Client: The target is a 4Fe-4S binding protein from Planctomycetota: MAEQNPFSRRELLGGRLFGEIARHLAGAVEKRIDAVEQSVEEFTTPPTKPPLPVLHRPPCAVEEITFTAQCTRCDACVKACPVGAIVHADAMFGKAVGTPVIEPRSRACVMCEDLPCVAACVEEGISVLHPGLAVKMATARIIKPSCLPYNGTSCDACVVACPVDGAIETRGGVPVVHGEACTGCGLCQEVCPAPRNAVAIIPVGQRPAMPEEEKAERGDAEDAE

The starting minibinder is: MIELKKGKNRTREEKQELFRYINELMYLYFKKGEPELFEKKLEEIYEITEDPEPYIIFKRMYKKMKKNPEYREKRLRYLKRLLSQ

Backbone model:
Amino acid sequence: MAEQNPFSRRELLGGRLFGEIARHLAGAVEKRIDAVEQSVEEFTTPPTKPPLPVLHRPPCAVEEITFTAQCTRCDACVKACPVGAIVHADAMFGKAVGTPVIEPRSRACVMCEDLPCVAACVEEGISVLHPGLAVKMATARIIKPSCLPYNGTSCDACVVACPVDGAIETRGGVPVVHGEACTGCGLCQEVCPAPRNAVAIIPVGQRPAMPEEEKAERGDAEDAE
Amino acid sequence: MIELKKGKNRTREEKQELFRYINELMYLYFKKGEPELFEKKLEEIYEITEDPEPYIIFKRMYKKMKKNPEYREKRLRYLKRLLSQ
Repeated sequence: MAEQNPFSRRELLGGRLFGEIARHLAGAVEKRIDAVEQSVEEFTTPPTKPPLPVLHRPPCAVEEITFTAQCTRCDACVKACPVGAIVHADAMFGKAVGTPVIEPRSRACVMCEDLPCVAACVEEGISVLHPGLAVKMATARIIKPSCLPYNGTSCDACVVACPVDGAIETRGGVPVVHGEACTGCGLCQEVCPAPRNAVAIIPVGQRPAMPEEEKAERGDAEDAE
Repeated sequence: MIELKKGKNRTREEKQELFRYINELMYLYFKKGEPELFEKKLEEIYEITEDPEPYIIFKRMYKKMKKNPEYREKRLRYLKRLLSQ
């Protein structure tokens, strides 16, 4: 990677030799460089304003402080997911490392009727995935500049894949998300064929507190004299 | 016609093709009044692919379409439009 002789080493690695190849490849190489620069700019954009990094939790999750504190990082919900959608959060998530998340670009939630991930968490006695809480994980949003039909190319992948009645439809040839019906499972993101993926999955900003009965059982049951 | 690949590792294009195929089967058999043949076909697809994702999604739709005539008609109209594209 070092610069060399009358030409900098930077020019030899990404410089003179590569630059001469780029000149012979002309428009194609410059277009790839422009795309890379655009991607880097997106990575360097300051963190979003909703604000705090909110993880894409499996269905029925409690609010984040309780979740992170009480999740034992066991494998129960991960193993219970029939499609392998749930993975352990990596170290970049700080205190939340090891806790369960969904990454729909890799494998989305399929909205199981029986919610085996929730049942598994209850069976472990932890219940940070709790059957009385909202199934809604997130809201899907179409990134119109990236979406094929918004830019003149026919496509229906996300509409075909959506398992939730009323959450997404074709209107005037383009996909439209109805956020109140959307559960945020992420199948639309998983199947999106757009090169930069036209679907963002935005996790809910607030989740409910642990139900009071679970708090009482955990505190009171240990109180013997 | 469509190649039913074993396993969960599908490209996006392969998944779209699989979903479209299953939707075509669902439209066909529900429109003909033979929904149990769709269910049988869905079971066969699961046995071959060993991929639970399409099975779970479409089994859910199948059950709703059987139980709810209004949902069924709405879904059939949607599928007709979708498959005409």

Where do they meet?

Consultant: All structures and binding outcomes here are computed, not measured. The site is mostly loops, with some helix. Target Arg107 pairs with binder Asp51 and Glu53, and target Glu190 with binder Lys15. Binder Ile56 and Ile57 cover nonpolar side chains, while binder Arg12 and Arg60 hydrogen-bond to the target's backbone.

Client: How does L82Y look for binding?

Consultant: Unremarkable, with predicted binding about unchanged. Leu82 in binder helix 4 only grazes target Asp156. Tyrosine finds no lasting contact, and although the binder repositions, there seems little to lose here.

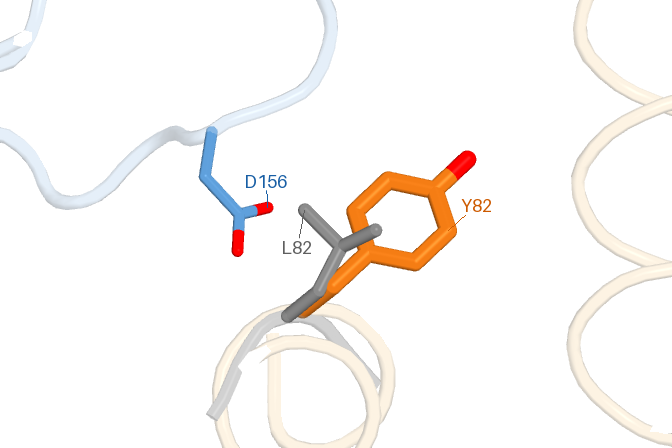
L82Y near target Asp156, with the old binder overlaid on the new pose, the old side chain gray, the new orange and target residues blue. Dashes in these pictures mark polar contacts in a single prediction; a bond that most other predictions lack is treated as absent in the text.

Client: Does I56V impair binding?

Consultant: No, predicted binding is left intact. In binder helix 3, the shorter valine gives up target Pro82 but still rests against Val110, suggesting the Pro82 contact is dispensable. The starting design remains the current lead.

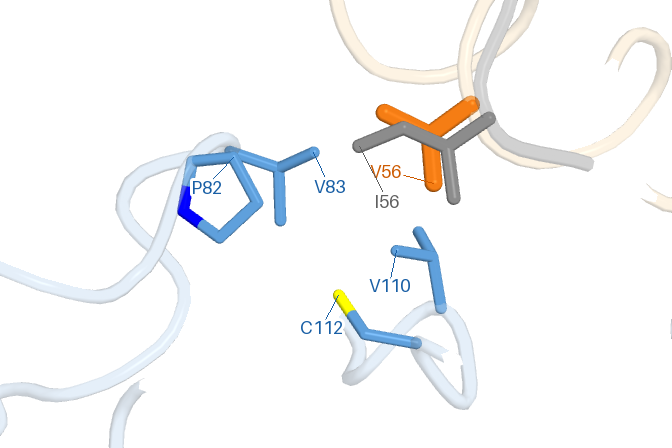
I56V with target Pro82, Val83, Val110 and Cys112.

Client: Does R60D make the binder stickier?

Consultant: No, it is predicted to be far less sticky. Arg60 in binder helix 3 hydrogen-bonds to the backbone of target Val110 and Met111. Aspartate is short and cannot donate such bonds, a plausible cause, though this candidate cannot be placed reliably on the target.

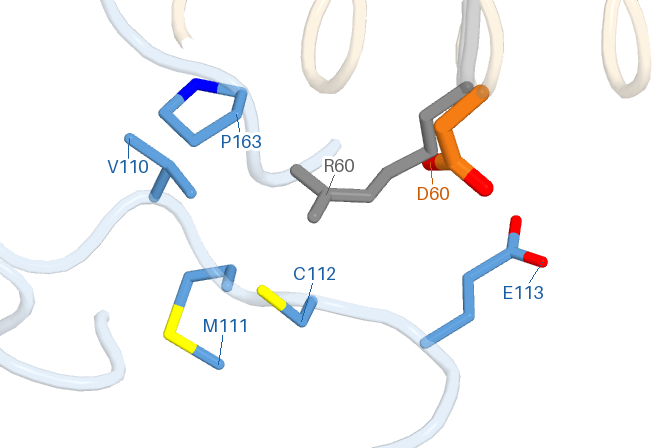
R60D overlaid on the earlier pose, with target Val110, Met111 and Glu113.

Client: Would E53Q bind better or worse than the current lead?

Consultant: Better, by prediction, so it is carried forward. Glu53 in binder helix 3 pairs with target Arg107 but lies near the similarly negative Glu190. Neutral glutamine hydrogen-bonds to both and to the backbone of target Ala108, probably relieving repulsion while staying engaged.

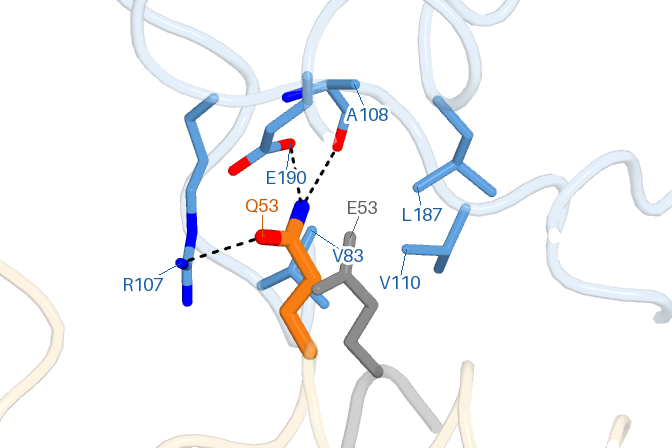
E53Q with target Arg107, Ala108 and Glu190.

Client: Is binding gained or reduced with Y78R?

Consultant: Neither, as modelled, so Tyr78 stays. In binder helix 4, its ring lies against target Asp156, whereas arginine merely brushes that residue and several others, including Val159 and Thr170. Binder Arg75 also loses its salt bridge to Asp156, without evident net cost.

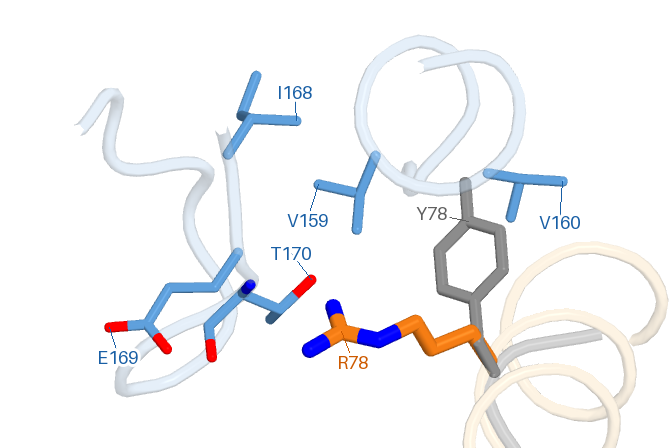
Y78R with target Val159, Val160 and Thr170, the old binder overlaid on the new pose.

Client: Does R81D reduce how well the binder holds on?

Consultant: No, the predicted hold becomes much firmer, making this the current lead. Arg81 in binder helix 4 skims target Ser154, while aspartate settles against it. Binder Arg12, Gln16 and Phe19 also gain contacts, though Gln53 loses its hydrogen bond to target Glu190. Removing a long, positive side chain may let the whole binder seat better.

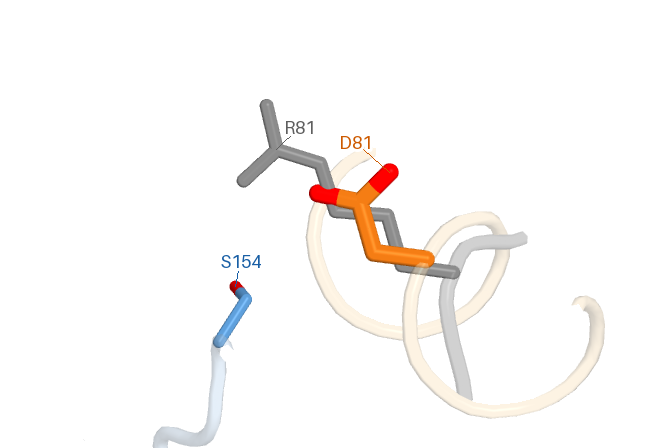
R81D with target Ser154.

Client: How does R60L look for binding?

Consultant: Poor; predicted binding deteriorates sharply. Leucine touches target Cys112 and Glu113 in a shifted pose, but the bonds to the Val110 and Met111 backbone are gone. Since both acidic and nonpolar replacements suffer, arginine's reach and hydrogen bonding probably matter.

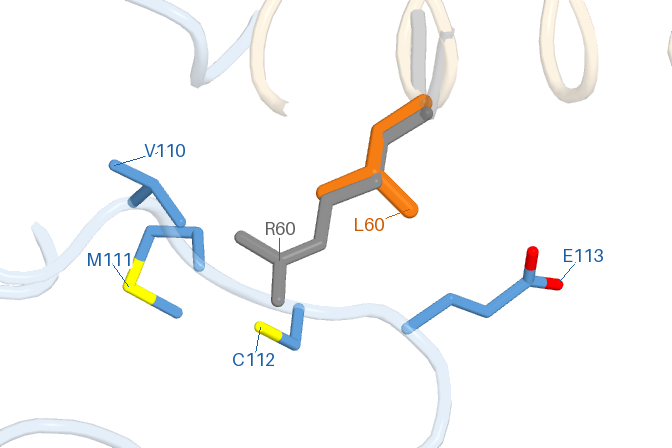
R60L with target Val110 through Glu113, the old binder overlaid on the new pose.

Client: Does R12L impair binding?

Consultant: Yes, predicted binding is severely impaired. Arg12 in binder helix 1 bonds to the backbone of target Cys192 and Ala194 and leans on Asn197. Leucine scarcely reaches Glu190 and Cys192, and the binder moves, suggesting the loss of another backbone anchor.

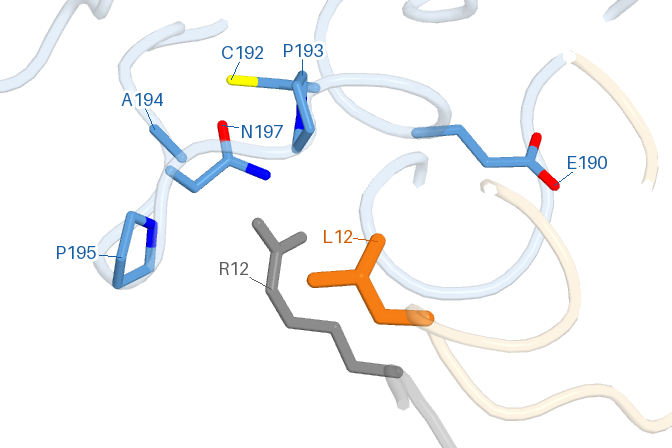
R12L with target Glu190, Cys192, Ala194 and Asn197.

Client: Does Q53K make the binder stickier?

Consultant: No, far less sticky in the prediction. Lysine keeps the bond to target Ala108 and gains a salt bridge to Glu190, but replaces glutamine's hydrogen bond to Arg107 with a positive charge beside it. The pose changes too. This spot between opposite charges seems to prefer a neutral residue.

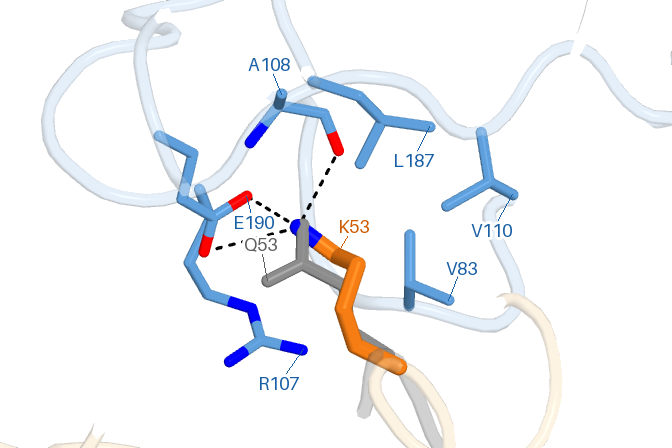
Q53K with target Arg107, Ala108 and Glu190.

Client: Would F19R bind better or worse than the current lead?

Consultant: Worse, as computed. Phe19 in binder helix 1 covers target Glu190 and Val191. Arginine retains only Val191 and forms no salt bridge with Glu190, so the ring's broad nonpolar face is likely the better fit.

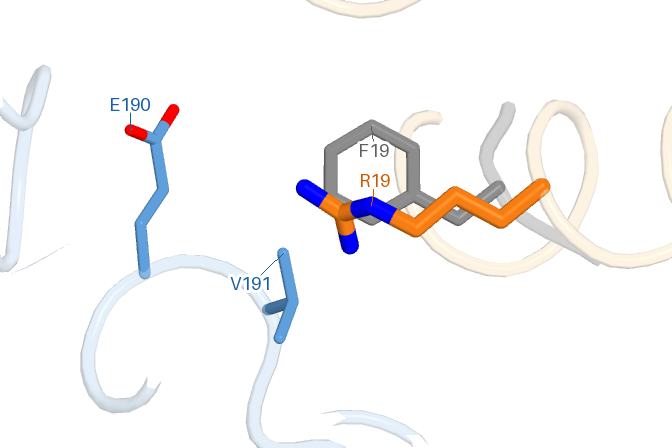
F19R with target Glu190 and Val191.

Client: Is binding gained or reduced with K15R+M61I+D81N?

Consultant: Greatly reduced, by prediction. In binder helix 1, Lys15 has a salt bridge to target Glu190 and a bond to the Ser106 backbone. Arginine trades these for packing and a backbone bond at Glu190. In binder helix 3, Ile61 touches target Val160 as methionine does, while binder Asn81 lets go of target Ser154. No single substitution can be blamed.

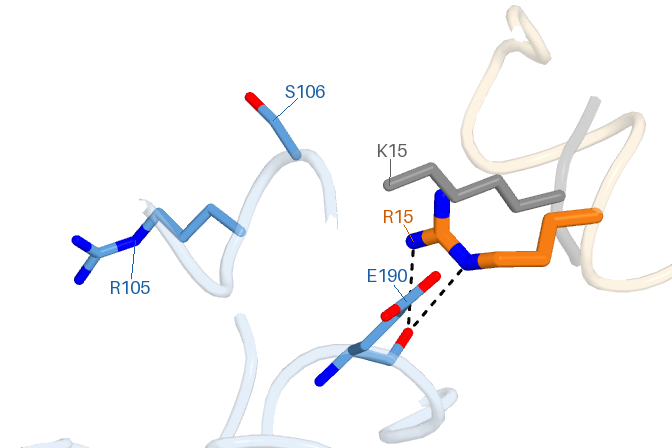
K15R with target Arg105, Ser106 and Glu190.

Client: Does R75A loosen the binder's hold?

Consultant: No, the predicted hold becomes firmer, and this is now the current lead. Arg75 in binder helix 4 pairs with target Asp156 and lies against Val160; alanine only grazes Val160. Meanwhile binder Tyr71 gains a bond to the Val160 backbone, and binder Tyr78 reaches target Ala157. Less bulk may let the helix settle, outweighing the salt bridge.

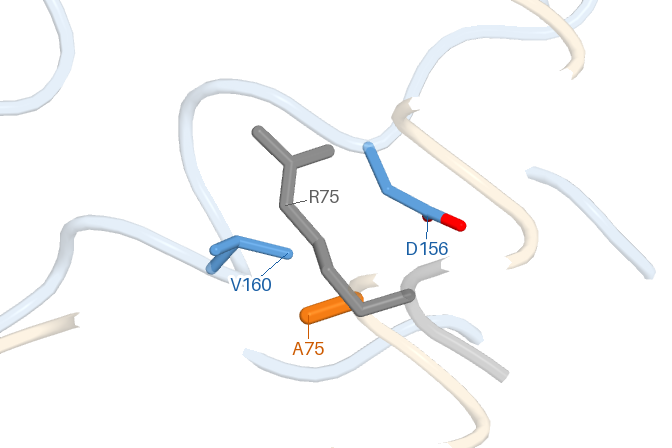
R75A with target Asp156 and Val160.

Client: How does P52R+Q53K+Y78F look for binding?

Consultant: Poor; modelled binding deteriorates. In binder helix 3, Arg52 meets target Pro82 where proline meets Val83, and binder Lys53 again sits near target Arg107. Binder Phe78 keeps tyrosine's contacts with target Cys155, Asp156, Ala157 and Val160. Q53K is the likeliest cause given its effect alone, but this candidate does not separate the three.

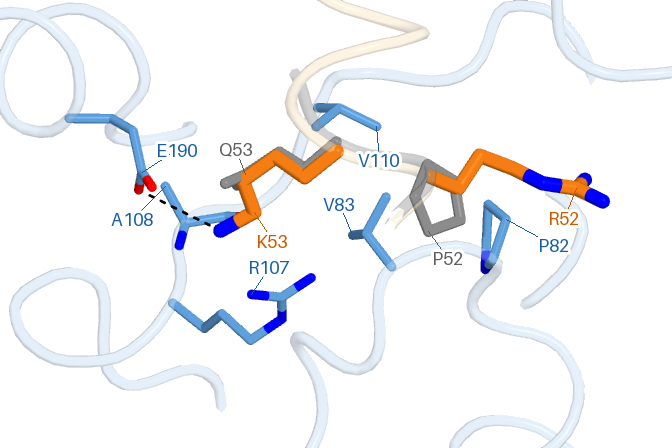
P52R+Q53K with target Pro82, Val83, Arg107 and Glu190.

Client: Does K8I+F58Y+A75V impair binding?

Consultant: No, it improves predicted binding, and all three are kept. In a binder loop, Ile8 rests on target Arg107 as lysine does. Position 58 in binder helix 3 has no stable target contact either way. Binder Val75 makes fuller contact with target Val160 than alanine, binder Lys74 joins it there, and binder Lys64 pairs with target Asp165. Better nonpolar packing may help, but the credit belongs to the set.

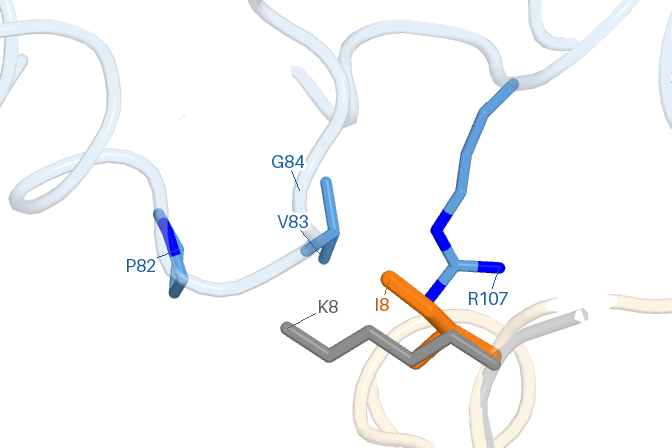
K8I with target Pro82, Val83, Gly84 and Arg107.

Client: Does D81Q make the binder stickier?

Consultant: No, about equally sticky as predicted, so binder Asp81 stays. Both side chains hydrogen-bond to target Ser154. The gain from R81D therefore probably owes more to removing arginine than to adding negative charge.

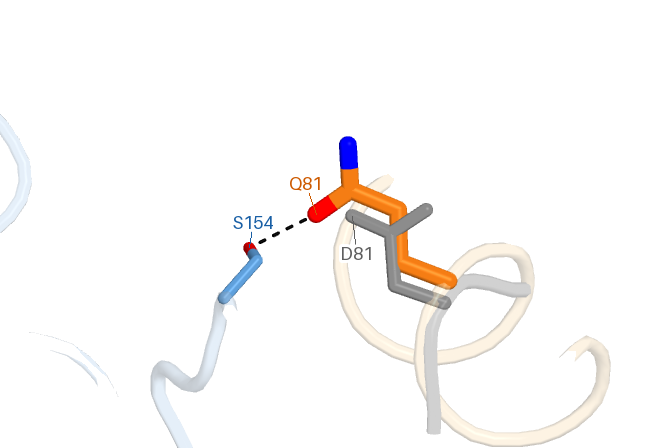
D81Q with target Ser154.

Client: Which candidate is best overall?

Consultant: The one carrying K8I+E53Q+F58Y+R75V+R81D relative to the start. It is predicted to bind far better, with a confidently modelled interface: MIELKKGINRTREEKQELFRYINELMYLYFKKGEPELFEKKLEEIYEITEDPQPYIIYKRMYKKMKKNPEYREKVLRYLKDLLSQ

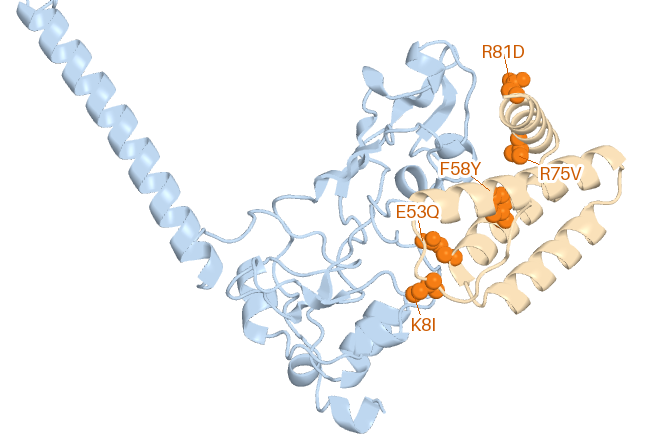
The final complex, with the target pale blue, the binder pale orange and side chains that differ from the start as orange spheres.

Client: What does this target want from a binder?

Consultant: The predictions favor arginines at binder positions 12 and 60 to grip the target's loop backbones, and neutral glutamine at 53 between target Arg107 and Glu190. They favor phenylalanine at 19 over target Glu190 and Val191, a small nonpolar residue at 75 facing target Val160, and aspartate or glutamine at 81 beside target Ser154. Binder Lys15 seems worth keeping, on weaker evidence, while positions 56, 78 and 82 tolerate the substitutions tried.

They argue against replacing either anchoring arginine, putting either charge at 53, or placing arginine at 19, 75 or 81. At both 53 and 75, predicted binding is better without the salt bridge.